# Side-chain swaps in a nanobody against a bacterial four helix bundle protein

The starting design is a nanobody (VHH) modelled against the helical surface of a bacterial four helix bundle protein.

Target sequence: MQNDECGMQRGSMEQKRDILERTKAFALRIIRLYSALPQKTEAQVLGKQVLRSGTSVGAQLREGKRSRSDVEMISKTESALQELEETAYWLELLAESGIVKAELLADLQRETDELTAILVTSVKTLKSRKAK

Starting design: QVQLVETGGGLVQPGGSLRLSCTASGFLFVSRWMHWVRQAPGKGLEWLSSISRFGFYISYADSVKGRFTISRDNAKNTLYLQMNSLQPDDTAVYFCARGRSFGPDLEYAYWGQGTQVTVSS

Predicted starting complex, target first:
């Protein structure tokens, strides 16, 4: 039965979303977060940091995918993981500083956790193919 | 102050089961990856399992894969290890450990006092 990472959505109550589509949706949620932040300096400085790192995740993956090289894809996927780590940290600071209520960031933090799991698994799979 | 308290150890016969719990306090539990490790008599530390902040990433050592199940309840600030099909060489002190805020990094910042598991007939 066919099942690929860029998968076509077909006839199920729960359909697998493409990682490139998910990381784009994630980036758009980060952009909306930034647009809603207060104008004060600490919110804007932290907001610009999370904006850069959060939107870079999908960009790194798209660069790796376009190369069609496992070596480059591993490299770009590891870069995307670093951007996710940074993003989760900026979100943590926004919540713990009181700039944004933690409950409003919970779904974004949950998504960073799921995206991390997907990308870690992908890197392990790619590395195991090269080690053969 | 960060505290991790393991419970649920004890004496069990080979083939038996135990469920370990680790109650966390003094930090934001949901923000951290969590791990189980053990130390058998006269041996070094052995990593057993890791779980990400919301459980989307879970990994096991080959020695326990299929027999042990890690889980967490973020509402209760509690980490669990369900241990099935226990054998004598599973005898050890079991520790939970707080991980870093992000990633599957196995570097440990804090751990509990441990709970003794003894598997003997």
């Amino acid at each position: 039965m066919q099942n690929d990472e860029c998968g076509m959505q077909r006839g199920s109550m729960e359909q697998k979303r493409d990682i490139l589509e998910r990381t784009k949706a994630f980036a758009l949620r980060i952009i909306r977060l930034y647009s809603a932040l207060p104008q004060k300096t600490e919110a804007q400085v932290l907001g610009k940091q999370v904006l850069r790192s959060g939107t870079s995740v999908g960009a790194q993956l798209r660069e790796g995918k376009r190369s069609r090289s496992d070596v480059e894809m591993i490299s770009k996927t590891e870069s995307a993981l670093q951007e996710l780590e940074e993003t989760a940290y900026w979100l943590e600071l926004l919540a713990e500083s009181g700039i944004v209520k933690a409950e409003l960031l919970a779904d974004l933090q949950r998504e960073t956790d799921e995206l991390t799991a997907i990308l870690v698994t992908s890197v392990k799979t790619l590395k195991s193919r090269k080690a053969k | 102050q960060v505290q991790l308290v393991e419970t649920g150890g004890g004496l069990v016969q080979p083939g038996g089961s135990l469920r370990l719990s680790c109650t966390a306090s003094g930090f934001l539990f949901v923000s951290r990856w969590m791990h189980w490790v053990r130390q058998a008599p006269g041996k070094g530390l052995e990593w057993l399992s890791s779980i990400s902040r919301f459980g989307f990433y879970i990994s096991y050592a080959d020695s326990v894969k299929g027999r042990f199940t890690i889980s967490r309840d973020n509402a209760k600030n509690t980490l669990y290890l369900q241990m099935n099909s226990l054998q004598p060489d599973d005898t050890a002190v079991y520790f939970c450990a707080r991980g870093r805020s992000f990633g599957p990094d196995l570097e440990y910042a804090y751990w509990g006092q441990g709970t003794q598991v003894t598997v003997s007939s």

Numbering runs sequentially along each chain, without an antibody scheme. All structures here are predicted, and each outcome is computed from the modelled interface rather than measured.

CDR2 makes most of the contacts. Binder S52, R53, F54 and F56 gather around target D113, while binder Y57 lies farther along the same helix. From CDR3, F102 rests against target L84, E85 and T116. Each design is built from, and compared with, the best so far, called the working design.

## Design 1: F54R and Y57I

Binder F54 lies against target Q109, R110 and D113, while Y57 covers target A117 and V120 and hydrogen-bonds to K124. Swapping in arginine and isoleucine is predicted to weaken binding greatly. No reliable pose emerges, and the loss cannot be assigned to either swap.

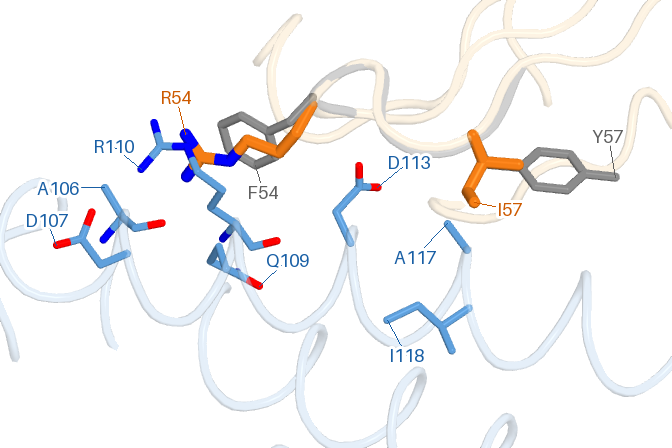
F54R and Y57I overlaid on the earlier pose near target R110, D113 and A117, with old side chains gray, new ones orange and target residues blue. Only one of the repeated predictions is pictured each time, with dashes for its possible hydrogen bonds; the discussion ignores those that don't recur across predictions.

## Design 2: Y57D

Aspartate replaces the binder tyrosine that meets target A117, V120 and K124. The modelled interface deteriorates sharply, and the nanobody's placement becomes uncertain. A short, charged side chain probably suits the nonpolar A117 and V120 patch poorly.

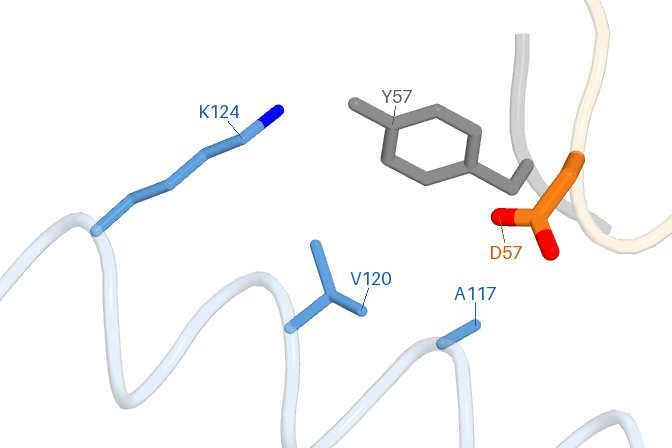
Y57D beside target A117, V120 and K124.

## Design 3: S52R and Y57I

Binder S52, which hydrogen-bonds to target D113, becomes arginine, and Y57, over target A117 and V120, becomes isoleucine. The pair is computed to be highly unfavorable, with no trustworthy pose. Arginine may be too bulky for the serine's place despite its complementary charge, though Y57I could also be responsible.

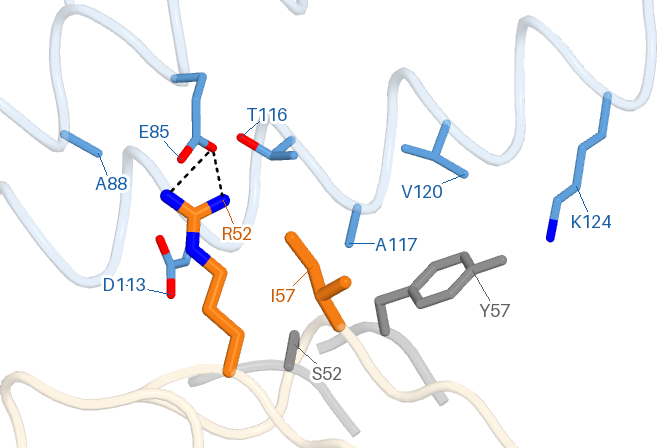
S52R and Y57I with target E85, D113, A117 and V120.

## Design 4: F56W and Y57L

Binder F56 rests on target R110, D113 and E114, and Y57 on target A117 and V120. With tryptophan and leucine in their places, predicted affinity decreases steeply. The binding geometry is left unresolved. Both swaps preserve hydrophobic character, so shape may matter at one or both positions.

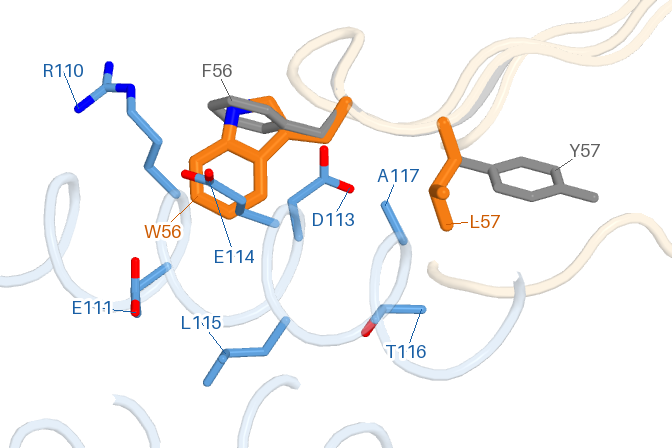
F56W and Y57L overlaid on the earlier pose, near target R110, D113, E114 and A117.

## Design 5: F56R

Arginine replaces the binder ring that lies across target R110, D113 and E114. This swap is predicted to be severely damaging and yields no dependable pose. Despite the nearby acids, the site may favor a flat nonpolar surface, and target R110 could repel the new charge.

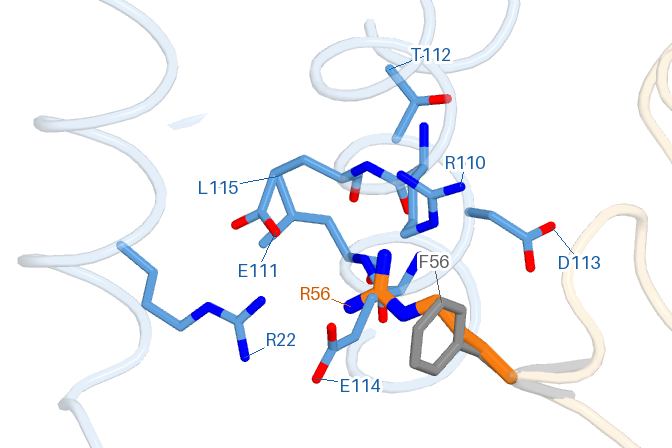
F56R overlaid on the earlier pose, beside target R110, D113 and E114.

## Design 6: F54Y

This swap adds a hydroxyl to the binder ring touching target Q109, R110 and D113. Predicted affinity decreases, and the new contacts cannot be placed reliably. The ring's tip may lack room, or a partner, for a polar group.

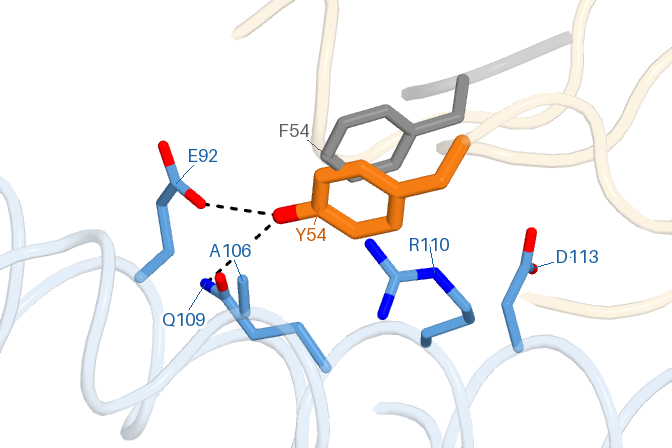
F54Y among target A106, Q109, R110 and D113.

## Design 7: S52Y

Binder S52, a hydrogen-bond partner of target D113, becomes tyrosine. The swap is computed to be strongly unfavorable, leaving the pose in doubt. Tyrosine carries its hydroxyl much farther from the backbone, and its ring probably crowds the site.

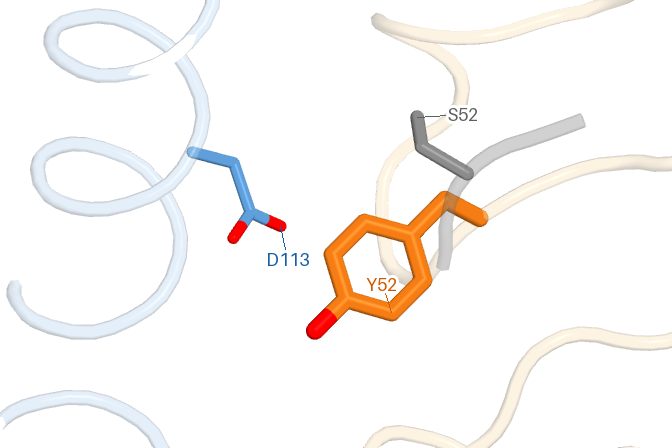
S52Y next to target D113.

## Design 8: S52T

Threonine adds a methyl group to the same binder serine facing target D113. The modelled interface deteriorates badly, again without a clear pose. Even a small branch seems hard to accommodate here. The starting design remains the working design.

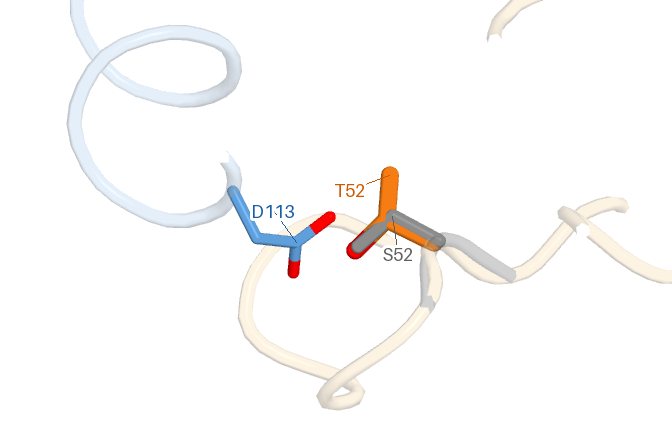
S52T overlaid on the earlier pose, with target D113.

## Design 9: V30T

Binder V30, in CDR1, has no consistent contact with the target. Swapping it for threonine is predicted to strengthen binding, and V30T enters the working design. T30 makes no lasting contact either, so the contacts do not explain the gain.

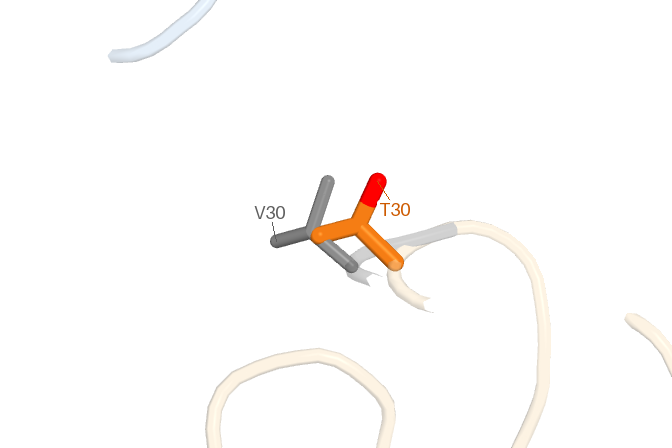
V30T, with no target residue near enough to be drawn.

## Design 10: W33Y and Y57M

Binder W33 grazes target T116, while Y57 sits on target A117 and V120. With tyrosine at 33 and methionine at 57, the modelled interface improves, and both swaps are carried forward.

Y33 has no regular partner, M57 lies against target T116 and A117, and the pose shifts. In CDR1, L28 gains a backbone hydrogen bond to target E96, while T30 and S31 hydrogen-bond to target Q109 and E92, respectively. Binder L28 leaves target E92, R53 loses its bond to target T112, and F102 comes off target L81. Flexible methionine may let the nanobody settle differently, but neither swap is tested alone.

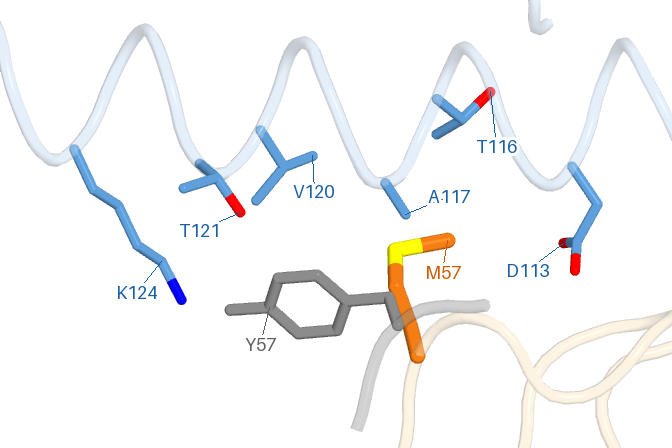
Y57M with target T116, A117, V120 and K124.

## Design 11: L28N

Binder L28 now leans on target E96 as well as bonding to it through the backbone. Asparagine here is predicted to weaken binding substantially.

N28 only brushes E96. The nanobody moves, and binder T30 and S31 lose their hydrogen bonds. New bonds from R53 to target Q109 and T112, and contact between M57 and target V120, do not compensate. Leucine's nonpolar bulk probably helps seat CDR1.

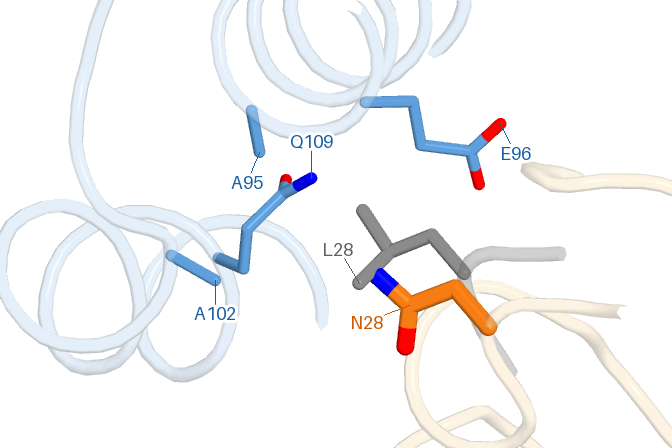
L28N near target A95, E96, A102 and Q109.

## Design 12: S31G and F56A

Binder S31 touches and hydrogen-bonds to target E92, and F56 spans target R110, D113 and E114. Trimming them to glycine and alanine is computed to be unfavorable.

G31 hardly reaches E92, while A56 loses R110 but keeps the other contacts, including the backbone bond to D113. Binder T30 loses its bond to target Q109, although L28 and F54 pick up target E92 and A106, respectively. The missing hydroxyl, the missing ring or both could account for the decline.

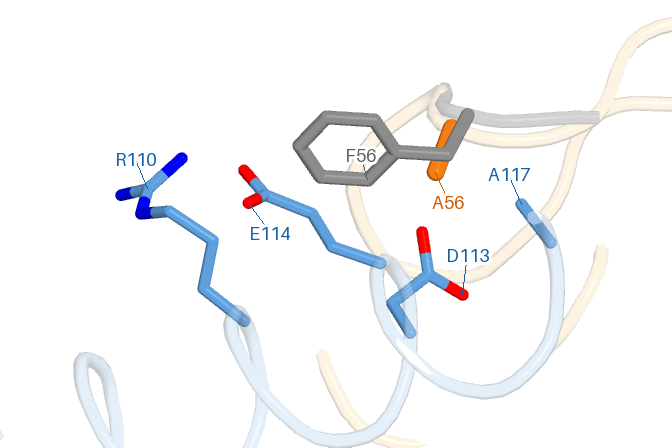
F56A beside target R110, D113 and E114.

## Design 13: L28N and R53A

Binder L28 contacts target E96, while R53 meets target D113 through packing, a salt bridge and a backbone hydrogen bond. With asparagine and alanine swapped in, predicted affinity decreases greatly.

N28 has no stable contact, and A53 scarcely meets D113. In the altered pose, binder M57 gains target C6 and V120, but T30 and S31 lose target Q109 and E92. L28N alone already produces a large predicted loss, so R53A need not be the cause.

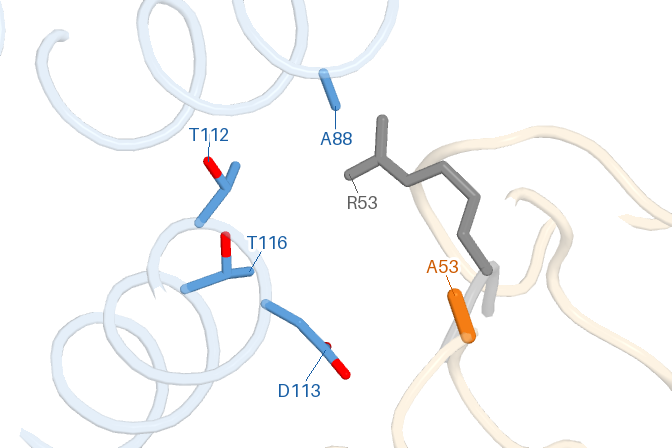
R53A with target A88, T112, D113 and T116.

## Design 14: R53Q

Neutral glutamine replaces the binder arginine that forms a salt bridge with target D113. The swap is predicted to be tolerated, with essentially no change, and the working design keeps R53. Q53 makes only glancing contact with D113, suggesting that this salt bridge contributes little overall.

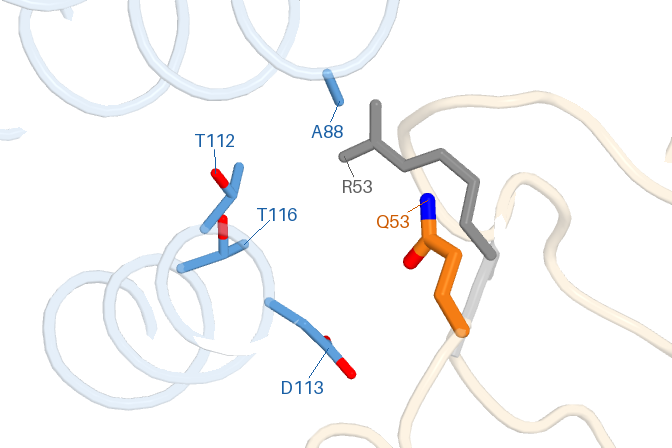
R53Q near target T112, D113 and T116.

## Design 15: F54I

Isoleucine replaces binder F54 against target Q109, R110 and D113. It is predicted to be very damaging, and no convincing pose is found. Hydrophobicity alone seems insufficient, perhaps because a branched side chain cannot reproduce the ring's flat face.

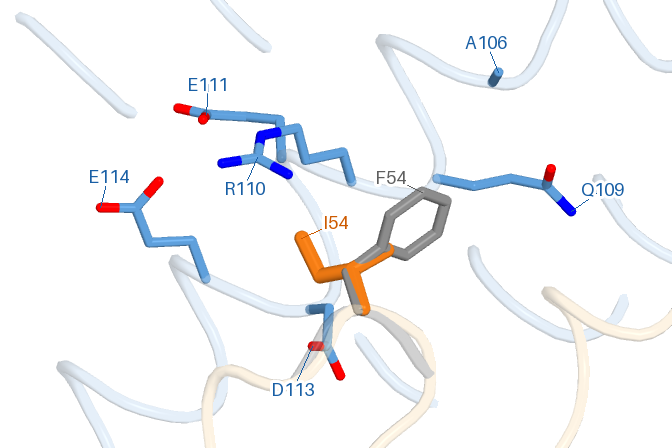
F54I overlaid on the earlier pose, among target Q109, R110 and D113.

## Design 16: R100F

Binder R100, in CDR3, has no persistent target contact. Phenylalanine here is predicted to be advantageous and joins the working design.

F100 only skims target E85, but the pose changes. Binder Y33 now hydrogen-bonds to E85, and R53 moves its salt bridge there, giving up its packing on target D113. Binder M57 gains target V120, while S31 loses its hydrogen bond to target E92. The benefit is probably indirect, arising from this rearrangement.

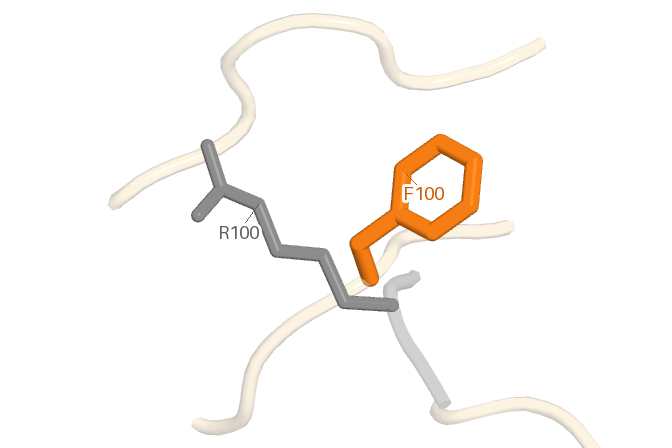
R100F, with the old binder overlaid on the new pose and no target residue close enough to be drawn.

## Design 17: F54Q

Binder F54, still against target Q109, R110 and D113, becomes glutamine. The modelled interface deteriorates severely, and the pose is too uncertain to read contacts from. Together with the other swaps at 54, this suggests a preference for an unsubstituted aromatic ring.

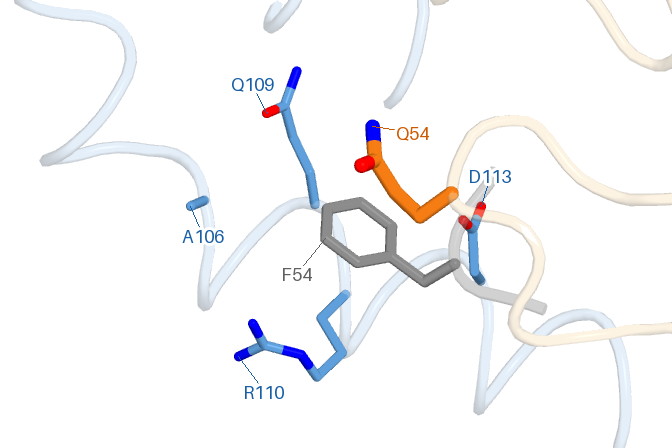
F54Q with target A106, Q109, R110 and D113.

## The final design

Design 16 is the best overall, carrying V30T, W33Y, Y57M and R100F. Its interface is confidently predicted and computed to be far more favorable than that of the start.

Final sequence: QVQLVETGGGLVQPGGSLRLSCTASGFLFTSRYMHWVRQAPGKGLEWLSSISRFGFMISYADSVKGRFTISRDNAKNTLYLQMNSLQPDDTAVYFCARGFSFGPDLEYAYWGQGTQVTVSS

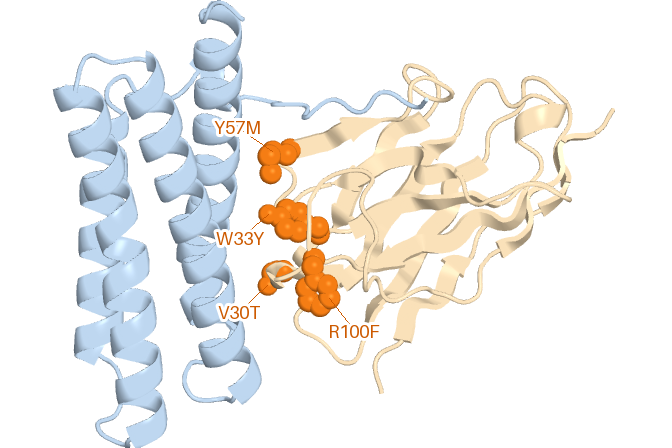
The whole final complex, with the target pale blue, the binder pale orange and side chains that differ from the start as orange spheres.

## What this target wants from a binder

The predictions favor a CDR2 fitted around target D113, with a small serine at 52 and backbone hydrogen bonds involving binder R53, F54, G55 and F56. Phenylalanine is preferred at 54 and 56, where the rings lie along the target helix from Q109 to E114. Methionine at 57, favored together with Y33, covers target T116, A117 and V120. Position 53 appears more permissive, although glutamine is tested only before R53 pairs with target E85.

In CDR1, the models favor leucine at 28 against target E96 and threonine at 30 near target Q109. Binder S31 touches target E92, R32 forms a salt bridge with it, and Y33 bonds to target E85. In CDR3, phenylalanine is preferred to arginine at 100 despite little direct contact.

The predictions argue against extra bulk at 52, polar or branched replacements at 54, arginine at 56, aspartate at 57, asparagine at 28, and trimming 31 and 56 together. Although this target face is rich in acids, none of the designs that add an arginine is computed to be favorable.